Nanobody variants against a ribonuclease P protein

A phenylalanine on a helix is the landmark of this site, which also takes in neighbouring strands and a loop with three consecutive lysines. The target is the protein component of ribonuclease P from Alteromonadaceae, and the binder is a 126-residue nanobody. Every structure and outcome here is computed, not measured in an experiment.

Target sequence: MKTFPFKRESRLLTPADFQSVFDARPKKFSCRYYTILAAKNSLAGARIGFTISKKKAKFATERNKVKRVVREYFRLNQHSLNNVDLVFIGKQGIANATNEQLRHELNYTWKKIQRQFKN

Starting nanobody: AVQLQASGGGFVQPGGSLRLSCAASGFIIGIYLMGWFRQAPGKEREFVSAIHWGEGDTYYADSVKGRFTISRDNSKNTVYLQMNSLRAEDTATYYCAQNPLGLDDTYDKRSRYAVWGQGTQVTVSS

The two are predicted to dock like this:
Amino acid sequence: MKTFPFKRESRLLTPADFQSVFDARPKKFSCRYYTILAAKNSLAGARIGFTISKKKAKFATERNKVKRVVREYFRLNQHSLNNVDLVFIGKQGIANATNEQLRHELNYTWKKIQRQFKN
Amino acid sequence: AVQLQASGGGFVQPGGSLRLSCAASGFIIGIYLMGWFRQAPGKEREFVSAIHWGEGDTYYADSVKGRFTISRDNSKNTVYLQMNSLRAEDTATYYCAQNPLGLDDTYDKRSRYAVWGQGTQVTVSS
């Protein structure tokens, strides 16, 4: 069995994690449902963090559903990104977005991010 | 990196007014909460007021509600705290701070504020 140490989590969790992205001159990618801020990191891979206010999605179940869909998309598509940190910001109307609507927008957003941070 | 510069403190008689300013430098984004906290000698730093930079929602501690007004000027990247009807109990060092996640239920959570300005002293005395 392999005992190689695993990389740190692919998540931005603390206020300091988010502040570091904001301090790094992030690029902004927006659609109807969300904005993603992206900044190059010095780590081995991509990371993602979430902020969805109660004003954008009143119920925790709504916020958790959105986070789950986007997190799964990130997990499946993270290796198509170079070393970037992403901050997902929910916009007004996100609680009403279907899973397919979110995935559709993420397909476009990922292509834009890849082009911006291409090595 | 974001830096915060607080100013406007001073000495004032009870019932008087002061306006504090917090100038922010660096990258500013509309999801931030900007807050004021205060600390009297021997006490823990306590929440006073906060404003959501982008949406403009305001929050106040019960002890200052109706007397203090928080506002912002986006063109100057500055948050203001207008303090009216000042009382001796308002005497403290006032700190401005930035909460980068900007979630509504974290407005009074000191640990959620990542960037802090240096304090400005407010003294209310006869």

Numbering runs sequentially along each chain, not by an antibody scheme. Initially, the nanobody's first binding loop, CDR1, covers target Phe22, Leu37 and Ile89. CDR2 offers acidic side chains to target Lys55 and Lys56, while CDR3 stretches from the helix to the lysine loop. Each round alters the incumbent, the best design so far, and is compared with it.

Round 1. How does predicted affinity change on substituting binder isoleucine 29 to valine and leucine 101 to phenylalanine?

Result: It falls, and the starting design stays. Ile29 originally rests on target Leu37, while Leu101 meets target Phe18 and hydrogen-bonds through its backbone to Thr51. The variant cannot be placed reliably, so contacts do not explain the loss.

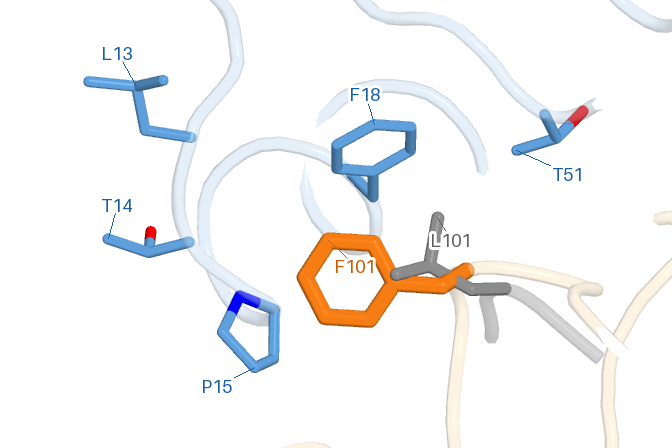
Leucine 101 to phenylalanine is shown with the old side chain gray, the new one orange, and target residues including Pro15, Phe18 and Thr51 blue. Dashes in these pictures mark polar contacts in a single prediction; the text follows the consensus of the predictions, so the two can differ.

Round 2. After changing isoleucine 29 to valine and tyrosine 32 to valine, how well does the nanobody bind?

Result: Far better, by prediction, and this becomes the incumbent. Position 29 moves from target Leu37 to Phe22, which position 32 still touches. Compact hydrophobic side chains may fit around that ring more easily, though neither substitution can be credited alone.

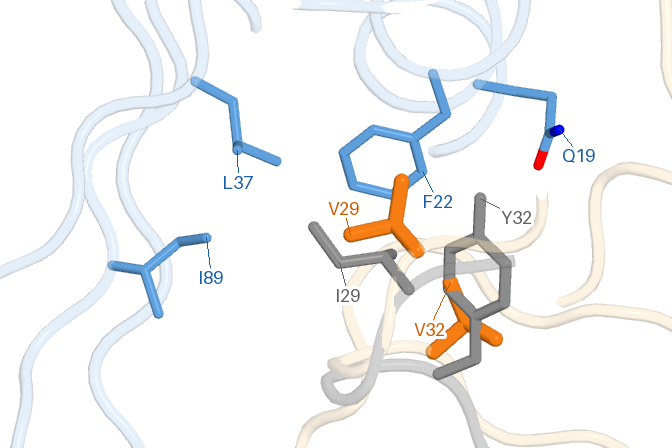
Isoleucine 29 to valine and tyrosine 32 to valine appear with target Gln19, Phe22, Leu37 and Ile89.

Round 3. Could changing arginine 112 to methionine and alanine 114 to tryptophan weaken the interaction?

Result: Yes, predicted binding weakens greatly, and both are dropped. In the incumbent, both positions lie against target Pro15, and Ala114 also meets target Gln19. Tryptophan may be too large here, but the variant has no dependable modelled position to confirm this.

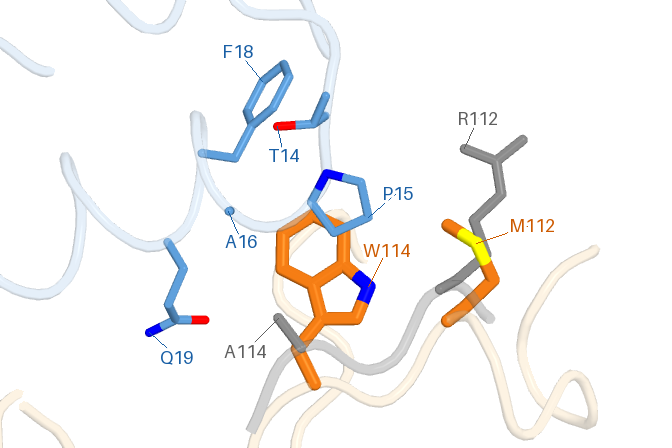
Arginine 112 to methionine and alanine 114 to tryptophan appear with target Pro15 and Gln19.

Round 4. What does changing isoleucine 31 to arginine do to predicted affinity?

Result: It drops, so isoleucine stays. Arginine keeps the contact with target Ile89 but loses Phe22 and brings positive charge close to Lys56. Poorer hydrophobic packing and repulsion probably both contribute.

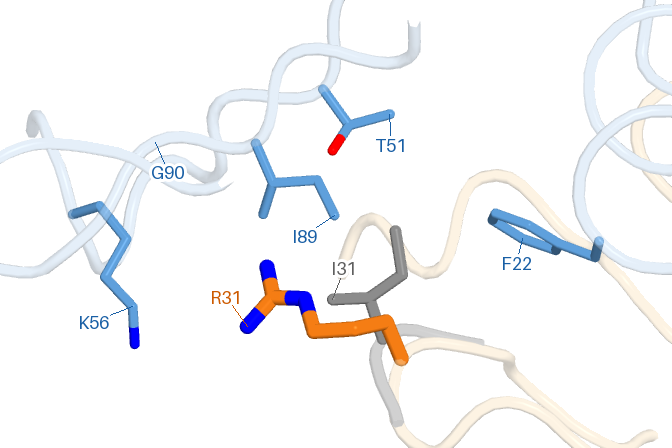
Isoleucine 31 to arginine is drawn with target Phe22, Lys56 and Ile89.

Round 5. How well does the nanobody bind after changing glutamate 55 to tryptophan and proline 100 to valine?

Result: Much less well, according to the prediction, and neither is kept. The pair removes Glu55's salt bridge to target Lys56 and a rigid proline nestled among target Pro15, Phe18, Gln19 and Phe22. Either loss could matter, and the variant's placement is uncertain.

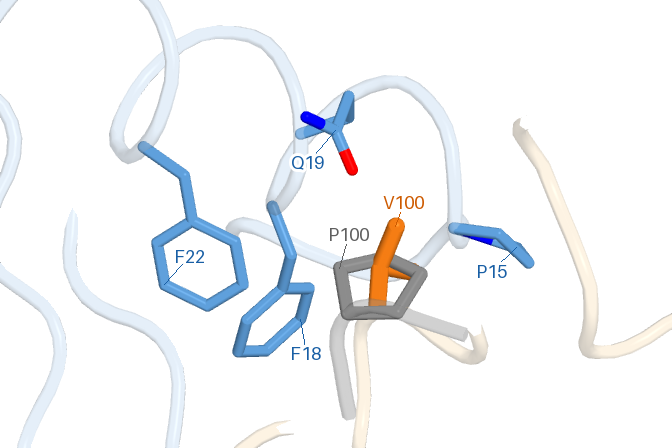
Proline 100 to valine is drawn with target Pro15, Phe18, Gln19 and Phe22.

Round 6. Could changing glutamate 55 to serine loosen the complex?

Result: Yes, weaker binding is predicted, so glutamate remains. Short, neutral serine gives up the salt bridge to target Lys56 and finds no lasting partner, suggesting that the charge pair is useful.

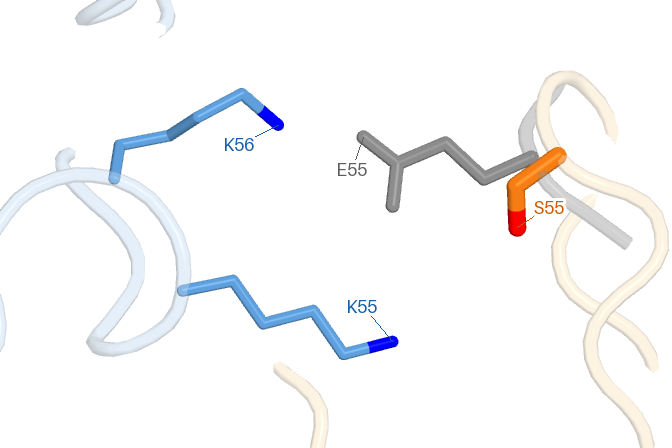
Binder glutamate 55 to serine appears with target Lys55 and Lys56.

Round 7. How does predicted affinity respond to changing glutamine 98 to arginine and arginine 110 to leucine?

Result: It falls sharply, and the incumbent stands. Gln98 hydrogen-bonds to target Gln19, whereas Arg98 only grazes it, and binder Ala114 loses its contact there too. Position 110 has no consistent target contact in either form. Disruption around Gln19 is a plausible cause, although the substitutions are not tested separately.

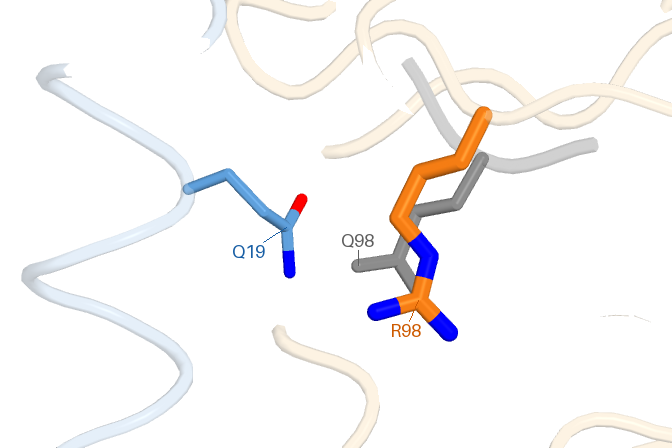
Glutamine 98 to arginine is shown with target Gln19.

Round 8. After changing phenylalanine 27 to tyrosine and leucine 101 to phenylalanine, how well does the nanobody bind?

Result: It is expected to bind better, and both carry forward. Position 27 trades a faint contact with target Phe22 for one with Arg25. Phe101 keeps leucine's contacts with target Pro15, Phe18 and Thr51 and adds Thr14. Binder Asp104 gains hydrogen bonds to the backbone of target Lys54 and Lys55, and binder Asp105 meets Lys54, though Pro100 leaves target Gln19.

The broader ring may seat CDR3 better. Yet it also appears in the losing pair of round 1, so its effect seems to depend on the surrounding sequence.

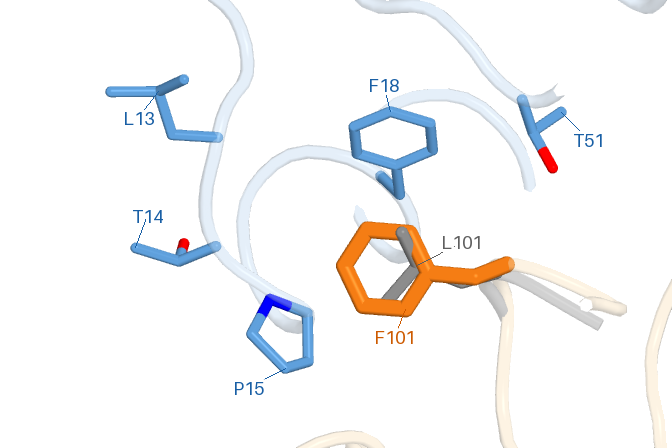
Leucine 101 to phenylalanine appears with target Thr14, Pro15, Phe18 and Thr51.

Round 9. Could changing isoleucine 31 to leucine and aspartate 104 to threonine weaken the interaction?

Result: Yes, a large loss is predicted, and the pair is discarded. Leu31 retains target Ile89 but loses Phe22. Asp104 lies against target Ser53 and Lys54 and hydrogen-bonds to the lysine loop's backbone, whereas Thr104 merely brushes Lys55. Both parts of the site appear to suffer.

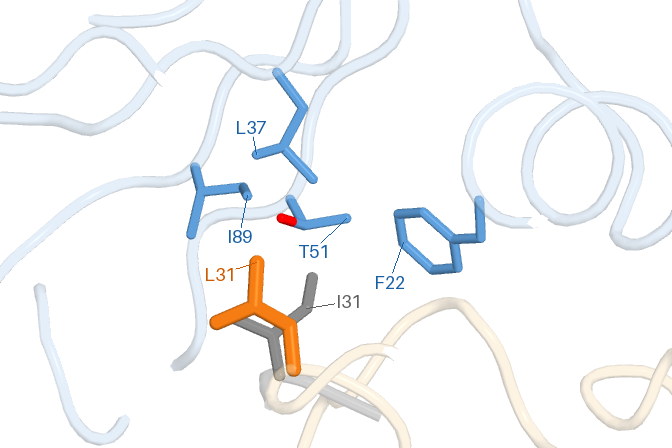
Isoleucine 31 to leucine is drawn with target Phe22, Leu37 and Ile89.

Round 10. What happens to predicted affinity on changing glycine 30 to aspartate?

Result: It holds about steady, and the incumbent keeps glycine. Neither residue makes a persistent target contact, which may be why the added charge matters little.

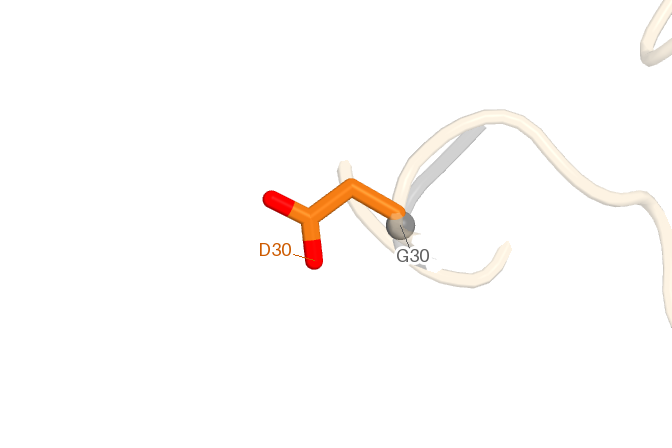
Glycine 30 to aspartate is shown with no target residue near enough to draw.

Round 11. How well does the nanobody bind after changing aspartate 104 to tryptophan?

Result: Predicted binding is far poorer, so aspartate stays. Tryptophan still leans on target Lys54 but loses Ser53 and the backbone hydrogen bonds. Its bulk apparently cannot replace a small carboxylate that accepts bonds from backbone NH groups.

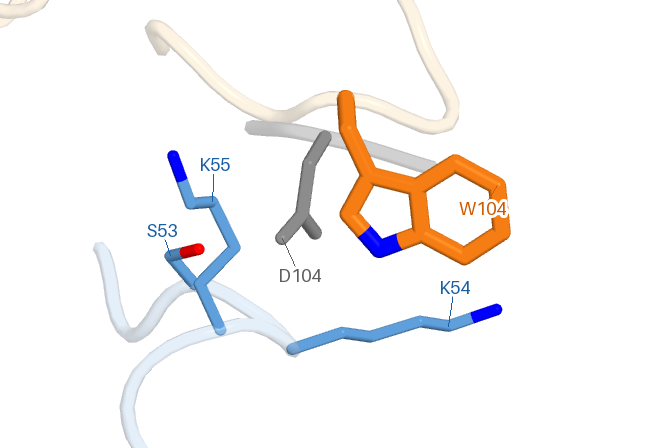
Aspartate 104 to tryptophan appears with target Ser53, Lys54 and Lys55.

Round 12. Could changing aspartate 104 to asparagine and valine 115 to tyrosine weaken binding?

Result: Yes, severely in the prediction, and neither is adopted. Asparagine removes a negative charge beside the lysine loop, while tyrosine enlarges a side chain resting on target Gln19. No trustworthy arrangement emerges for this complex, leaving the cause unresolved.

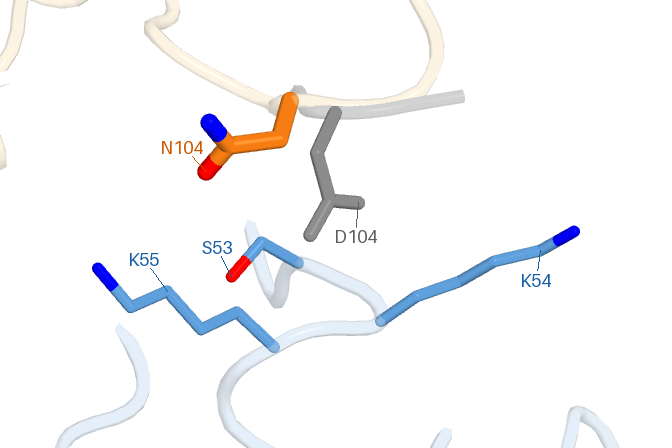
Aspartate 104 to asparagine is laid onto the earlier design's pose beside target Ser53, Lys54 and Lys55.

Round 13. How does changing leucine 103 to phenylalanine affect predicted affinity?

Result: It falls steeply, so leucine remains. Leu103 sits against target Thr51 and Ser53, while the ring meets Ser53 and Lys55. Neighbouring Asp104 loses its hydrogen bonds to the target backbone, suggesting that the larger residue displaces this stretch of CDR3.

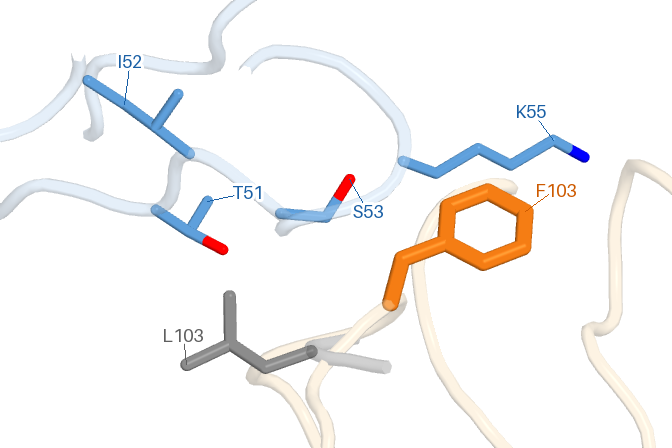
Leucine 103 to phenylalanine is drawn with target Thr51, Ser53 and Lys55.

Round 14. After changing valine 29 to tryptophan and phenylalanine 101 to valine, how well does the nanobody bind?

Result: It is expected to bind less well, and the incumbent holds. Trp29 reaches target Pro26 and Leu37 as well as Phe22, and binder Pro100 regains target Gln19. However, Val101 loses target Thr14 and Pro15, binder Asp104 loses its hydrogen bonds to the lysine loop, and Asp105 leaves target Lys54. The new packing seemingly cannot repay these losses.

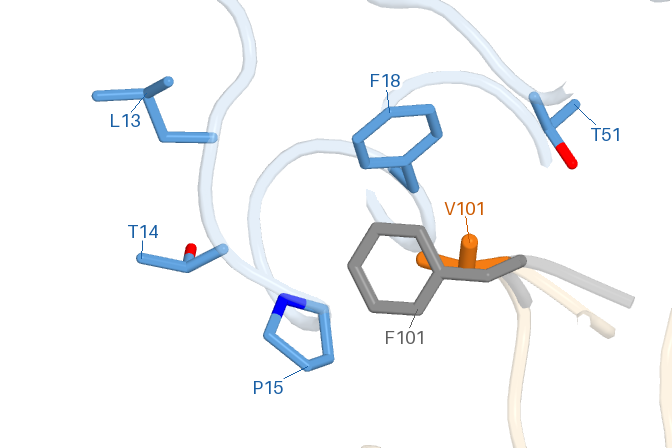
Phenylalanine 101 to valine appears with target Thr14, Pro15, Phe18 and Thr51.

Round 15. Could changing arginine 112 to glutamine weaken the interaction?

Result: That is unlikely, as predicted binding strengthens, making this the incumbent. Both side chains only skim target Pro15, so contacts do not explain the gain. Shedding positive charge may help against a basic target.

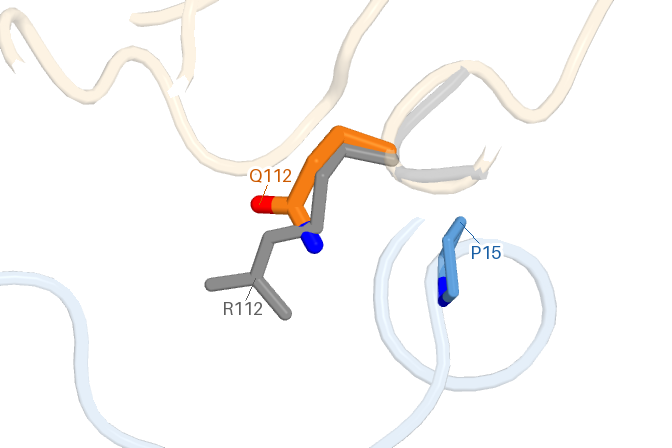
Arginine 112 to glutamine is shown with target Pro15.

Round 16. What change in predicted affinity follows from switching valine 32 to isoleucine and phenylalanine 101 to leucine?

Result: It drops greatly, and neither is kept. Ile32 still meets target Phe22, but Leu101 loses target Thr14, and binder Asp104 loses target Ser53 and the backbone hydrogen bonds. Binder Val2 gains a backbone hydrogen bond to target Asp23, and binder Tyr27 settles against target Arg25 and Pro26. This suggests a shift away from the lysine loop, which either substitution could cause.

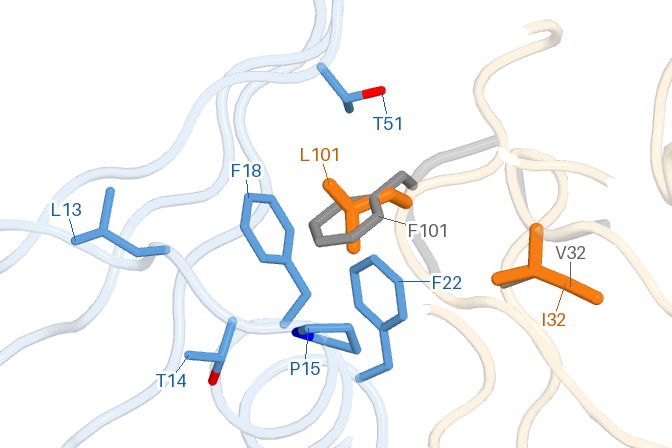
Valine 32 to isoleucine and phenylalanine 101 to leucine appear with target Thr14, Pro15, Phe18 and Phe22.

The best design overall comes from round 15 and differs from the start at Tyr27, Val29, Val32, Phe101 and Gln112. Its interface is modelled with confidence, and its predicted binding is far better than that of the starting nanobody.

Final nanobody: AVQLQASGGGFVQPGGSLRLSCAASGYIVGIVLMGWFRQAPGKEREFVSAIHWGEGDTYYADSVKGRFTISRDNSKNTVYLQMNSLRAEDTATYYCAQNPFGLDDTYDKRSQYAVWGQGTQVTVSS

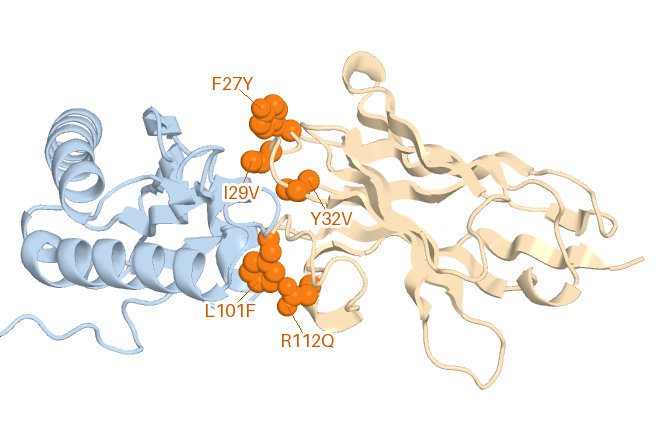
The final complex shows the target in pale blue and the binder in pale orange, with side chains that differ from the start as orange spheres.

Around target Phe22, the predictions favor compact, branched hydrophobic residues: binder Val29, Ile31 and Val32. Along the same helix they favor binder Pro100, an aromatic Phe101 in this setting, and a hydrogen bond from Gln98 to target Gln19, with small Ala114 and Val115 alongside. Several of these preferences rest on paired substitutions.

At the lysine loop, single substitutions give firmer evidence. The predictions favor an acidic binder Glu55 for salt bridges, Asp104 for hydrogen bonds to the target backbone, and an aliphatic Leu103 beside it. They argue against positive charge at binder position 31, bulky rings at 103 or 104, and extra contacts gained at the cost of Asp104's hold on the loop.